The starting design is a nanobody modelled against a winged helix-turn-helix transcriptional regulator from Candidatus Limadaptatus. All structures and binding outcomes here are computed, and none is measured.

Target: MEEKKFISICKALGDNNRMKIVKMLKKGSLCANDILKHLDCSQPTLSYHMKLLVESGIVRSRKQGLWTFYTVDRRVADNFAAHIVNVCTPAEELAKDADPAK

Starting nanobody: QVQLVESGGGSVQAGGSLRLSCAASGSISSLSDMGWFRQAPGKEREGVAALDVDTGKTYYADSVKGRFTVSLDNAKNTVYLQMNSLKPEDTALYYCAALDKNQPTVYGYEDISYWGQGTQVTVSA

Co-folded model of the target and the binder:
């Protein structure tokens, strides 16, 4: 995963409301009206949050007529989780999977 | 620029029907979707029905499926909403809406390209 994209996802998920939104999407695809019913925020505030989540790549948007539906991008989410594990793994643990001739 | 003008609102008793019209003018070849939103007093604006201008595919809110029909007359550049079996909860200000093909990602209804002025629909019990 590109470092710029990884940092962008970290910034997008680093908010109480945006984490709440991502958790709502565990049930599947939701439109803005569905999300807004469960948040105590204005429509422009929700639109700001959705923009950050979509631009990071962790959430995908899909137009259906005049509705926009949001889902978690599972491929991006899996890559993000793997990148966190790698970044937080001590160098000696990463090296044990390297060339055995060392 | 696109202008949207609604007509056909009014008062009707529960079980009745109304047909709303929305005439589009201006740069209408740039539109990707047209449809209808509604807003009851004290509630958020919600999508009712929409139509993909190129494919003709239609989309409906669950609350109106089977009762409302959206259609397009390409010759008149007019979108219609046929509302049958009306209920008091359908009482709202109805807005025509349209998306421009060149518009950035829509994150909420406030990002929709074009709106009409609204037409009142009132359904009495």
């Amino acid at each position: 995963m590109e470092e710029k994209k990884f940092i962008s996802i970290c910034k997008a998920l680093g908010d109480n409301n945006r984490m709440k939104i991502v958790k709502m999407l565990k049930k599947g695809s939701l439109c803005a009206n569905d999300i807004l019913k469960h948040l105590d925020c204005s429509q422009p505030t929700l639109s700001y949050h959705m923009k950050l989540l979509v631009e990071s790549g962790i959430v995908r948007s899909r137009k259906q007529g005049l509705w926009t539906f949001y889902t978690v991008d599972r491929r991006v989410a899996d890559n993000f989780a793997a990148h966190i594990v790698n970044v937080c793994t001590p160098a000696e643990e990463l090296a044990k999977d390297a060339d055995p001739a060392k | 620029q696109v202008q949207l003008v609604e007509s056909g609102g009014g008062s009707v008793q529960a079980g009745g029907s109304l047909r709303l019209s929305c005439a589009a003018s201006g740069s209408i070849s740039s539109l990707s979707d047209m449809g209808w939103f509604r807003q009851a007093p004290g509630k958020e604006r919600e999508g009712v029905a929409a139509l993909d201008v190129d494919t003709g595919k239609t989309y409906y809110a669950d609350s109106v499926k089977g009762r409302f029909t959206v259609s397009l007359d390409n010759a008149k550049n007019t979108v219609y909403l046929q509302m049958n079996s009306l209920k008091p909860e359908d009482t709202a200000l109805y807005y025509c809406a349209a998306l421009d093909k060149n518009q950035p990602t829509v994150y909420g209804y406030e990002d929709i390209s074009y709106w009409g002025q609204g037409t009142q629909v009132t359904v009495s019990a």

Numbering runs sequentially along each chain, without an antibody scheme. The binder sits on two neighboring surfaces. One is a pair of target strands and their connecting loop, where binder Asp33 forms a salt bridge with Lys63, and binder Phe37, Ala50, Tyr59 and Leu99 gather around the stretch from Lys63 to Trp67. The other is a target helix, met by CDR3: binder Tyr107 lies along it, Tyr109 rests on its Gln43, and Glu110 hydrogen-bonds to its Ser47. This design is the first running best.

In trial 1, introducing A97I+V106L into the binder lowers its predicted affinity. Binder Ala97 grazes target Leu66, while Val106 makes a backbone hydrogen bond with target Thr68. Both replacements add bulk and may crowd these sites, but the variant has no reliable pose to confirm it.

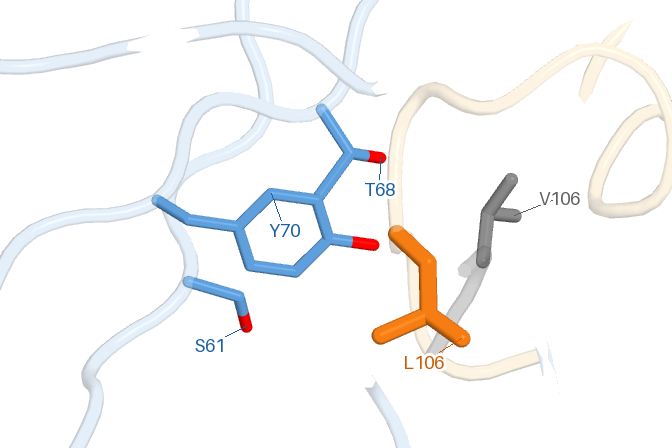
V106L, overlaid on the earlier pose near target Ser61, Thr68 and Tyr70, with the old side chain gray, the new one orange and target residues blue, as in all close-ups. Each close-up shows one of several predicted models, with close polar atoms joined by dashes; the text goes by what most predictions agree on, which may be fewer bonds.

Trial 2 modifies the binder through T105R+Y107N, and its predicted affinity falls. Binder Thr105 only brushes target Ser61, but Tyr107 packs against target Ser47, Met50, Lys51, Val54 and Tyr70, with a backbone hydrogen bond to the last. No dependable pose emerges. A small, polar asparagine probably cannot cover that surface, though the arginine may share the blame.

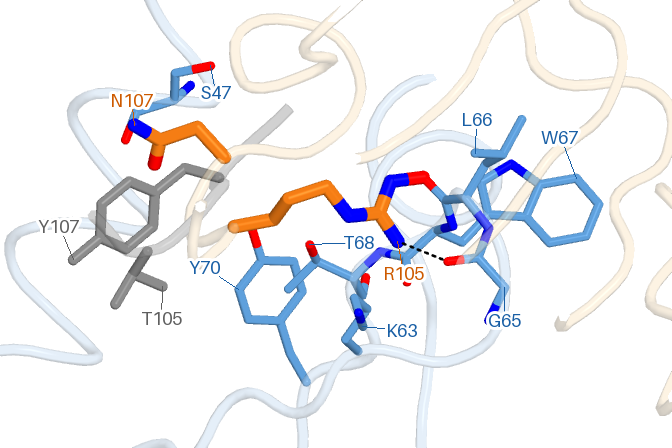
T105R+Y107N, with target Ser47, Lys63, Leu66 and Tyr70.

Taken as a pair, T105V+E110A in trial 3 appears to favor binding in the model. Binder Val105 makes no lasting target contact. Position 110 gives up its hydrogen bond to target Ser47, and the alanine instead packs on target Pro44 and forms a backbone hydrogen bond with Gln43. A short side chain may let CDR3 settle closer to the helix, although neither replacement is tested alone. Both carry forward in the new running best.

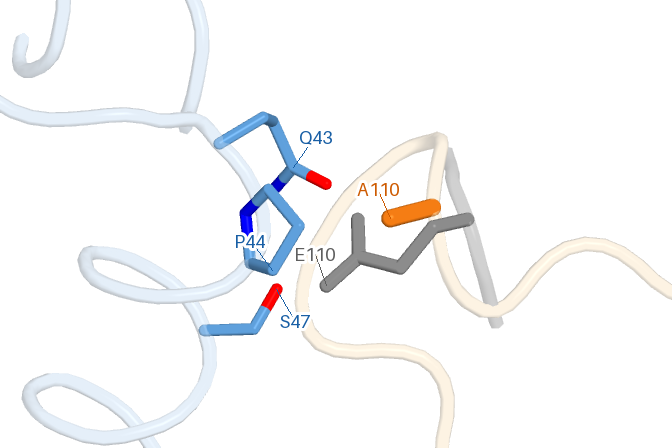
E110A, with target Gln43, Pro44 and Ser47.

If the running best is edited by Y107F+Y109H, as in trial 4, it is expected to bind much less strongly. Binder Tyr107 loses only its hydroxyl, while Tyr109, which packs on target Gln43 and shares a backbone hydrogen bond with it, becomes a smaller, more polar ring. With the pose uncertain, either change could be responsible.

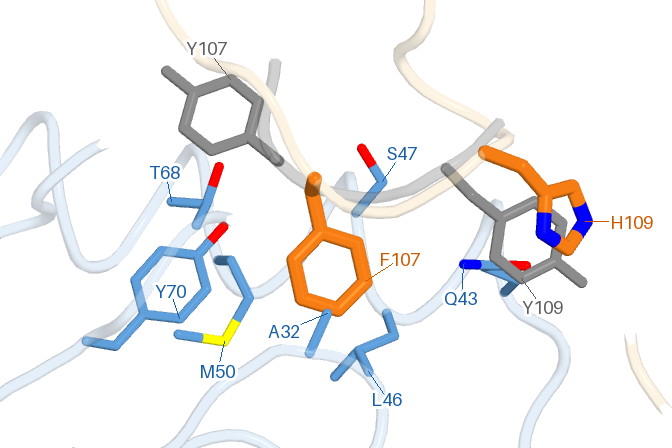
Y107F+Y109H, with target Gln43, Ser47, Met50 and Tyr70.

Applied to the running best, A50N+V106G in trial 5 disfavors predicted binding. Binder Ala50 in CDR2 nestles against target Gly65, Leu66 and Trp67, where a larger polar group may fit poorly. Glycine at 106 could loosen the backbone that bonds to target Thr68. Both are inferences, since the variant cannot be placed with confidence.

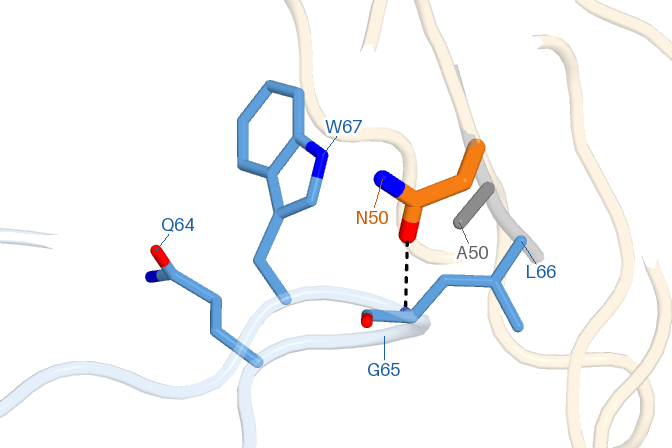
A50N, with target Gln64, Gly65, Leu66 and Trp67.

Introducing Y107H+A110V in trial 6 sharply lowers predicted affinity, and leaves no trustworthy pose. Histidine offers less nonpolar surface than binder Tyr107 to target Met50 and Val54. A branched valine may also disturb the close approach of binder Ala110 to target Gln43 and Pro44.

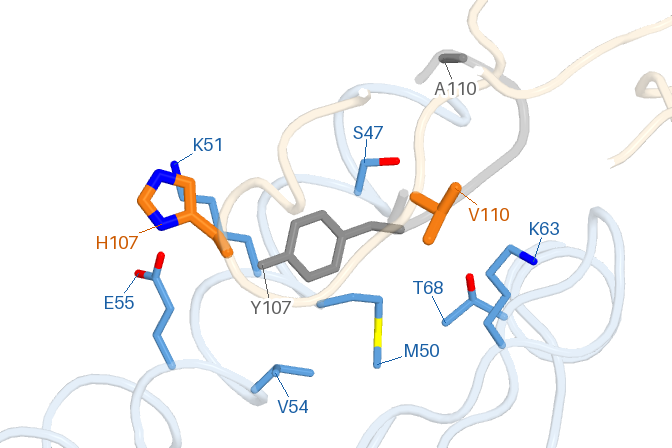
Y107H+A110V, overlaid on the earlier pose near target Ser47, Met50, Lys51 and Val54.

Trial 7 alters the binder through A97S+V106R, and its computed affinity drops steeply. Serine puts a hydroxyl where binder Ala97 grazes target Leu66, and a long, charged arginine replaces the valine bonded to target Thr68. The pose is unresolved. Leucine, glycine and arginine at 106 have now each accompanied a loss, hinting that valine's compact, branched shape supports the backbone contact.

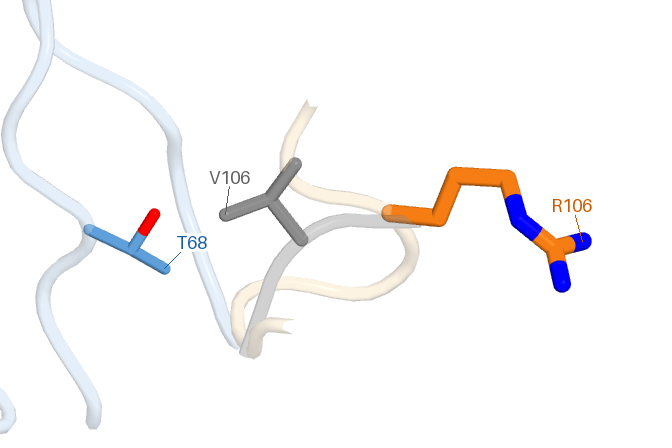
V106R, with target Thr68.

Taken together, D52N+Y107W in trial 8 appears to disfavor modelled binding heavily. Binder Asp52 has no stable target contact, so suspicion falls on the tryptophan, although no convincing pose is available. Its double ring may not fit where Tyr107 lies among target Met50, Lys51, Val54 and Tyr70. Smaller and larger replacements alike suggest a site particular about shape and chemistry.

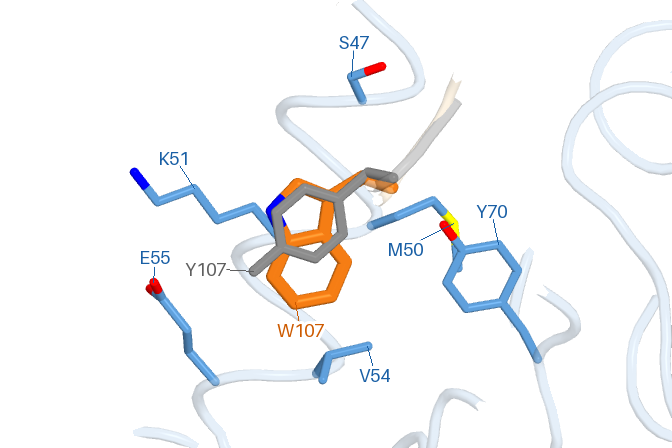
Y107W, with target Met50, Lys51, Val54 and Tyr70.

Edited by Y107H+Y109F in trial 9, the binder is predicted to hold the target far less strongly. Binder Tyr109 keeps a ring for packing on target Gln43, but histidine again replaces Tyr107 against the helix, and no firm pose results. Two large losses with different partners point toward Y107H without isolating it.

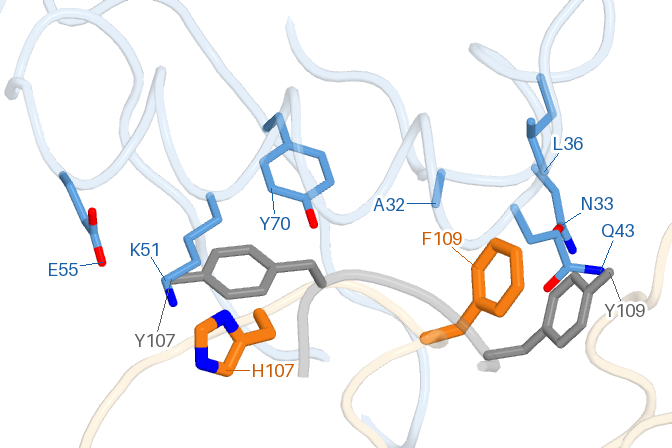
Y107H+Y109F, with target Gln43, Lys51, Glu55 and Tyr70.

Applied to the running best, D33N+P104E in trial 10 disfavors computed binding. Binder Asp33 in CDR1 pairs with target Lys63 and packs on Gly65 and Leu66. Asparagine keeps its size but lacks the charge for a salt bridge. Binder Pro104 has no persistent target contact, yet replacing it could relax CDR3, and the uncertain pose leaves both explanations open.

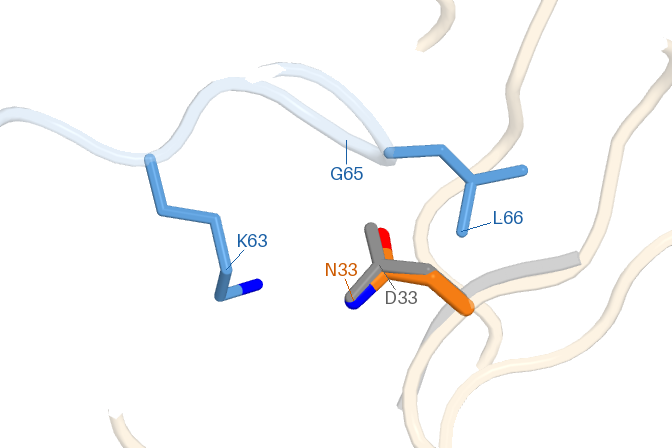
D33N, with target Lys63, Gly65 and Leu66.

Introducing D33N+I112T in trial 11 greatly lowers predicted affinity. The binder again loses a charge facing target Lys63, while Ile112, in light contact with target Leu66, becomes smaller and more polar. There is no secure pose, but the repeated loss is consistent with a need for the salt bridge.

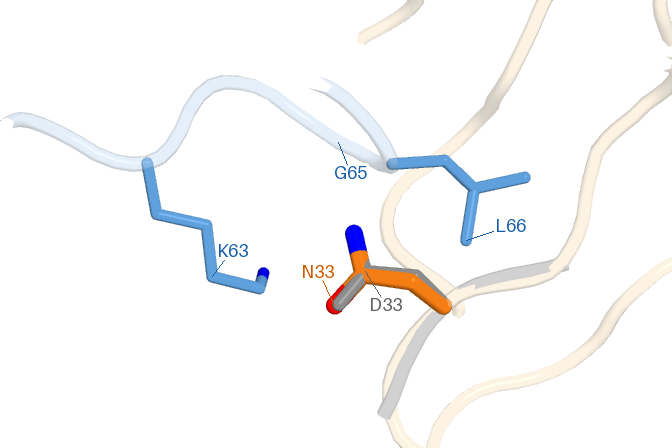
D33N, overlaid on the earlier pose near target Lys63, Gly65 and Leu66.

Trial 12 changes the binder through D33Y+G35W, and its modelled affinity falls a long way. Tyrosine cannot form Asp33's salt bridge with target Lys63, and binder Gly35, which skims target Leu66, becomes the largest residue of all. Two big rings may leave the target's loop no room, though the variant has no credible pose to show this.

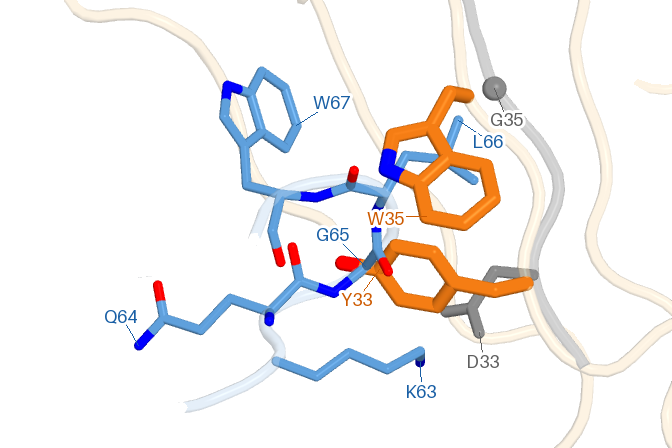
D33Y+G35W, overlaid on the earlier pose near target Lys63, Gly65, Leu66 and Trp67.

As a pair, Y59E+G108A in trial 13 appears to be binding-neutral in the model. Binder Tyr59 packs on target Gln64, Gly65 and Trp67, whereas the glutamate contacts only Gln64, adding a hydrogen bond to it. Binder Gly108 lightly touches target Ala32, Gln43 and Ser47; the alanine packs on Ser47, and binder Ala110 gains packing on Gln43. Gains and losses may cancel, and the running best stays unchanged.

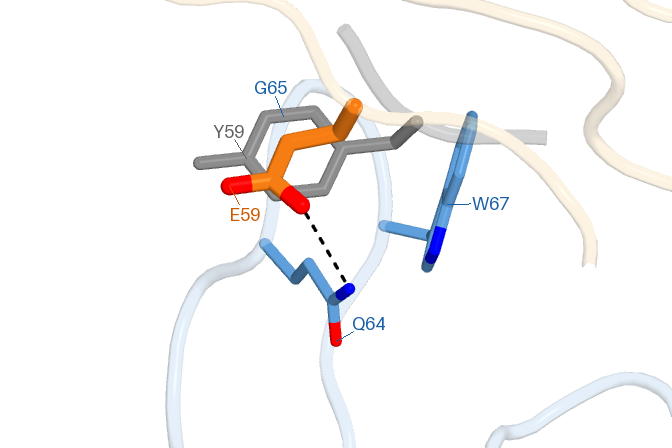
Y59E, with target Gln64, Gly65 and Trp67.

If the binder is edited by Y59G+A110S, as in trial 14, it is expected to bind much more weakly. Glycine at 59 offers target Gln64 neither tyrosine's ring nor glutamate's hydrogen bond. Serine adds polarity where binder Ala110 meets target Pro44. Without a reliable pose, the two effects cannot be separated.

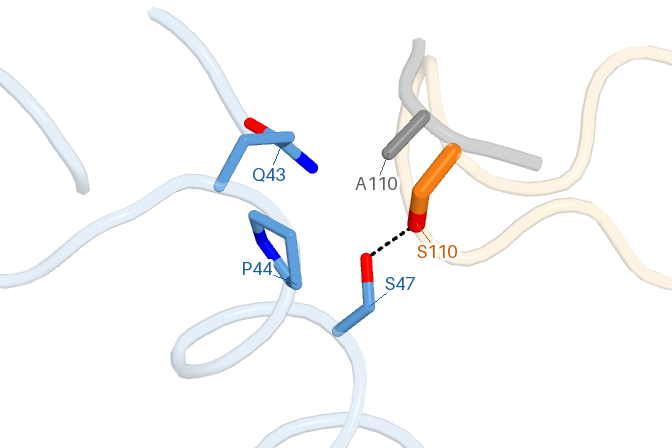
A110S, with target Gln43, Pro44 and Ser47.

Applied to the running best, Q103N+G108V in trial 15 strongly favors predicted binding. Binder position 103 has no steady target contact before or after. Val108, however, packs against target Ala32, Gln43, Leu46 and Ser47, apparently filling a hollow that glycine leaves open and alanine only partly occupies. Binder Ala110 shifts its packing from target Pro44 to Gln43, and framework Glu44 stops packing on target Leu36. The valine is the likelier cause, though it is not tested alone, and both replacements join the running best.

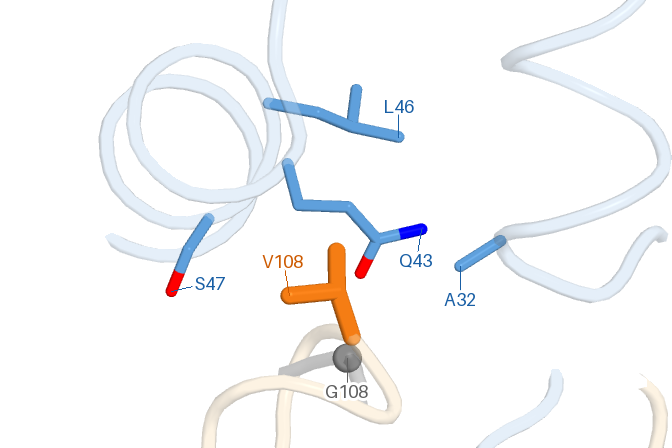
G108V, with target Ala32, Gln43, Leu46 and Ser47.

Introducing D54G+L99D in trial 16 raises predicted affinity. Binder position 54 makes no lasting target contact as either residue. Leu99 merely packs against target Lys63, whereas Asp99 forms a salt bridge with it, joining binder Asp33. A second negative partner for the lysine plausibly explains the gain, though the glycine may contribute. Both replacements are kept.

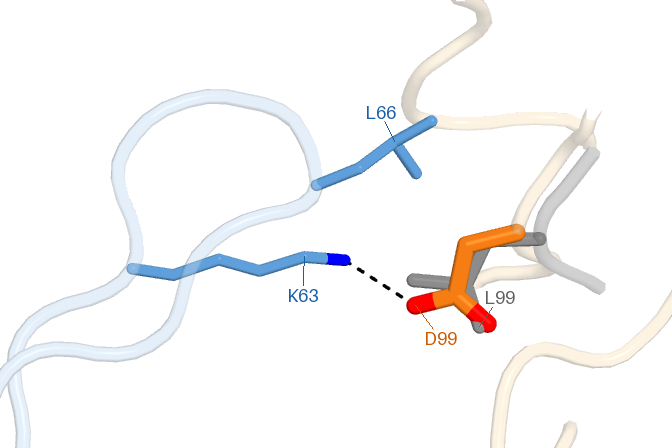
L99D, with target Lys63 and Leu66.

This variant is the overall best, carrying D54G+L99D+Q103N+T105V+G108V+E110A. It is predicted to bind far better than the starting design, with moderate confidence in the modelled interface.

Final nanobody: QVQLVESGGGSVQAGGSLRLSCAASGSISSLSDMGWFRQAPGKEREGVAALDVGTGKTYYADSVKGRFTVSLDNAKNTVYLQMNSLKPEDTALYYCAADDKNNPVVYVYADISYWGQGTQVTVSA

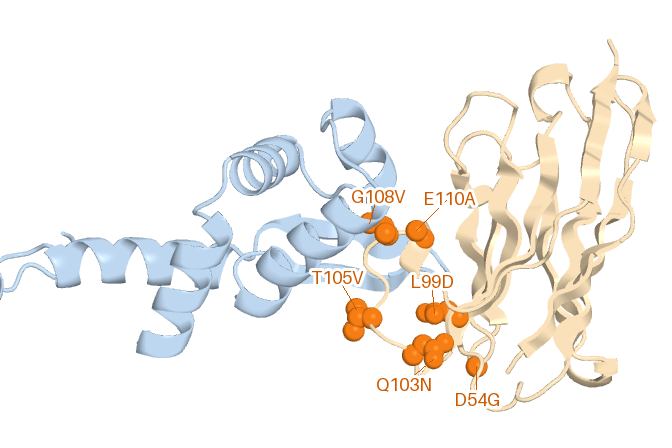
The final complex, with the target pale blue, the binder pale orange and side chains that differ from the start as orange spheres.

Because replacements always come in pairs, what this target wants at any one position remains an inference. Along the helix, the predictions favor tyrosine at binder position 107, against target Met50, Lys51, Val54 and nearby Tyr70. They favor valine at 108 to fill the hollow by target Ala32 and Leu46, and Tyr109 and a small alanine at 110 beside target Gln43. Val106 is best retained for its backbone bond to target Thr68.

At the strands and loop, the predictions favor aspartates at binder positions 33 and 99, both paired with target Lys63. Around target Leu66 they favor keeping binder Gly35, Ala50 and Ala97 small and Ile112 nonpolar. Position 59 seems to need a side chain that reaches target Gln64, with tyrosine retained and glutamate tolerated alongside G108A. The predictions argue against exchanging Tyr107, even for another ring, against removing the charge at 33, and against crowding the target's loop with bulky residues.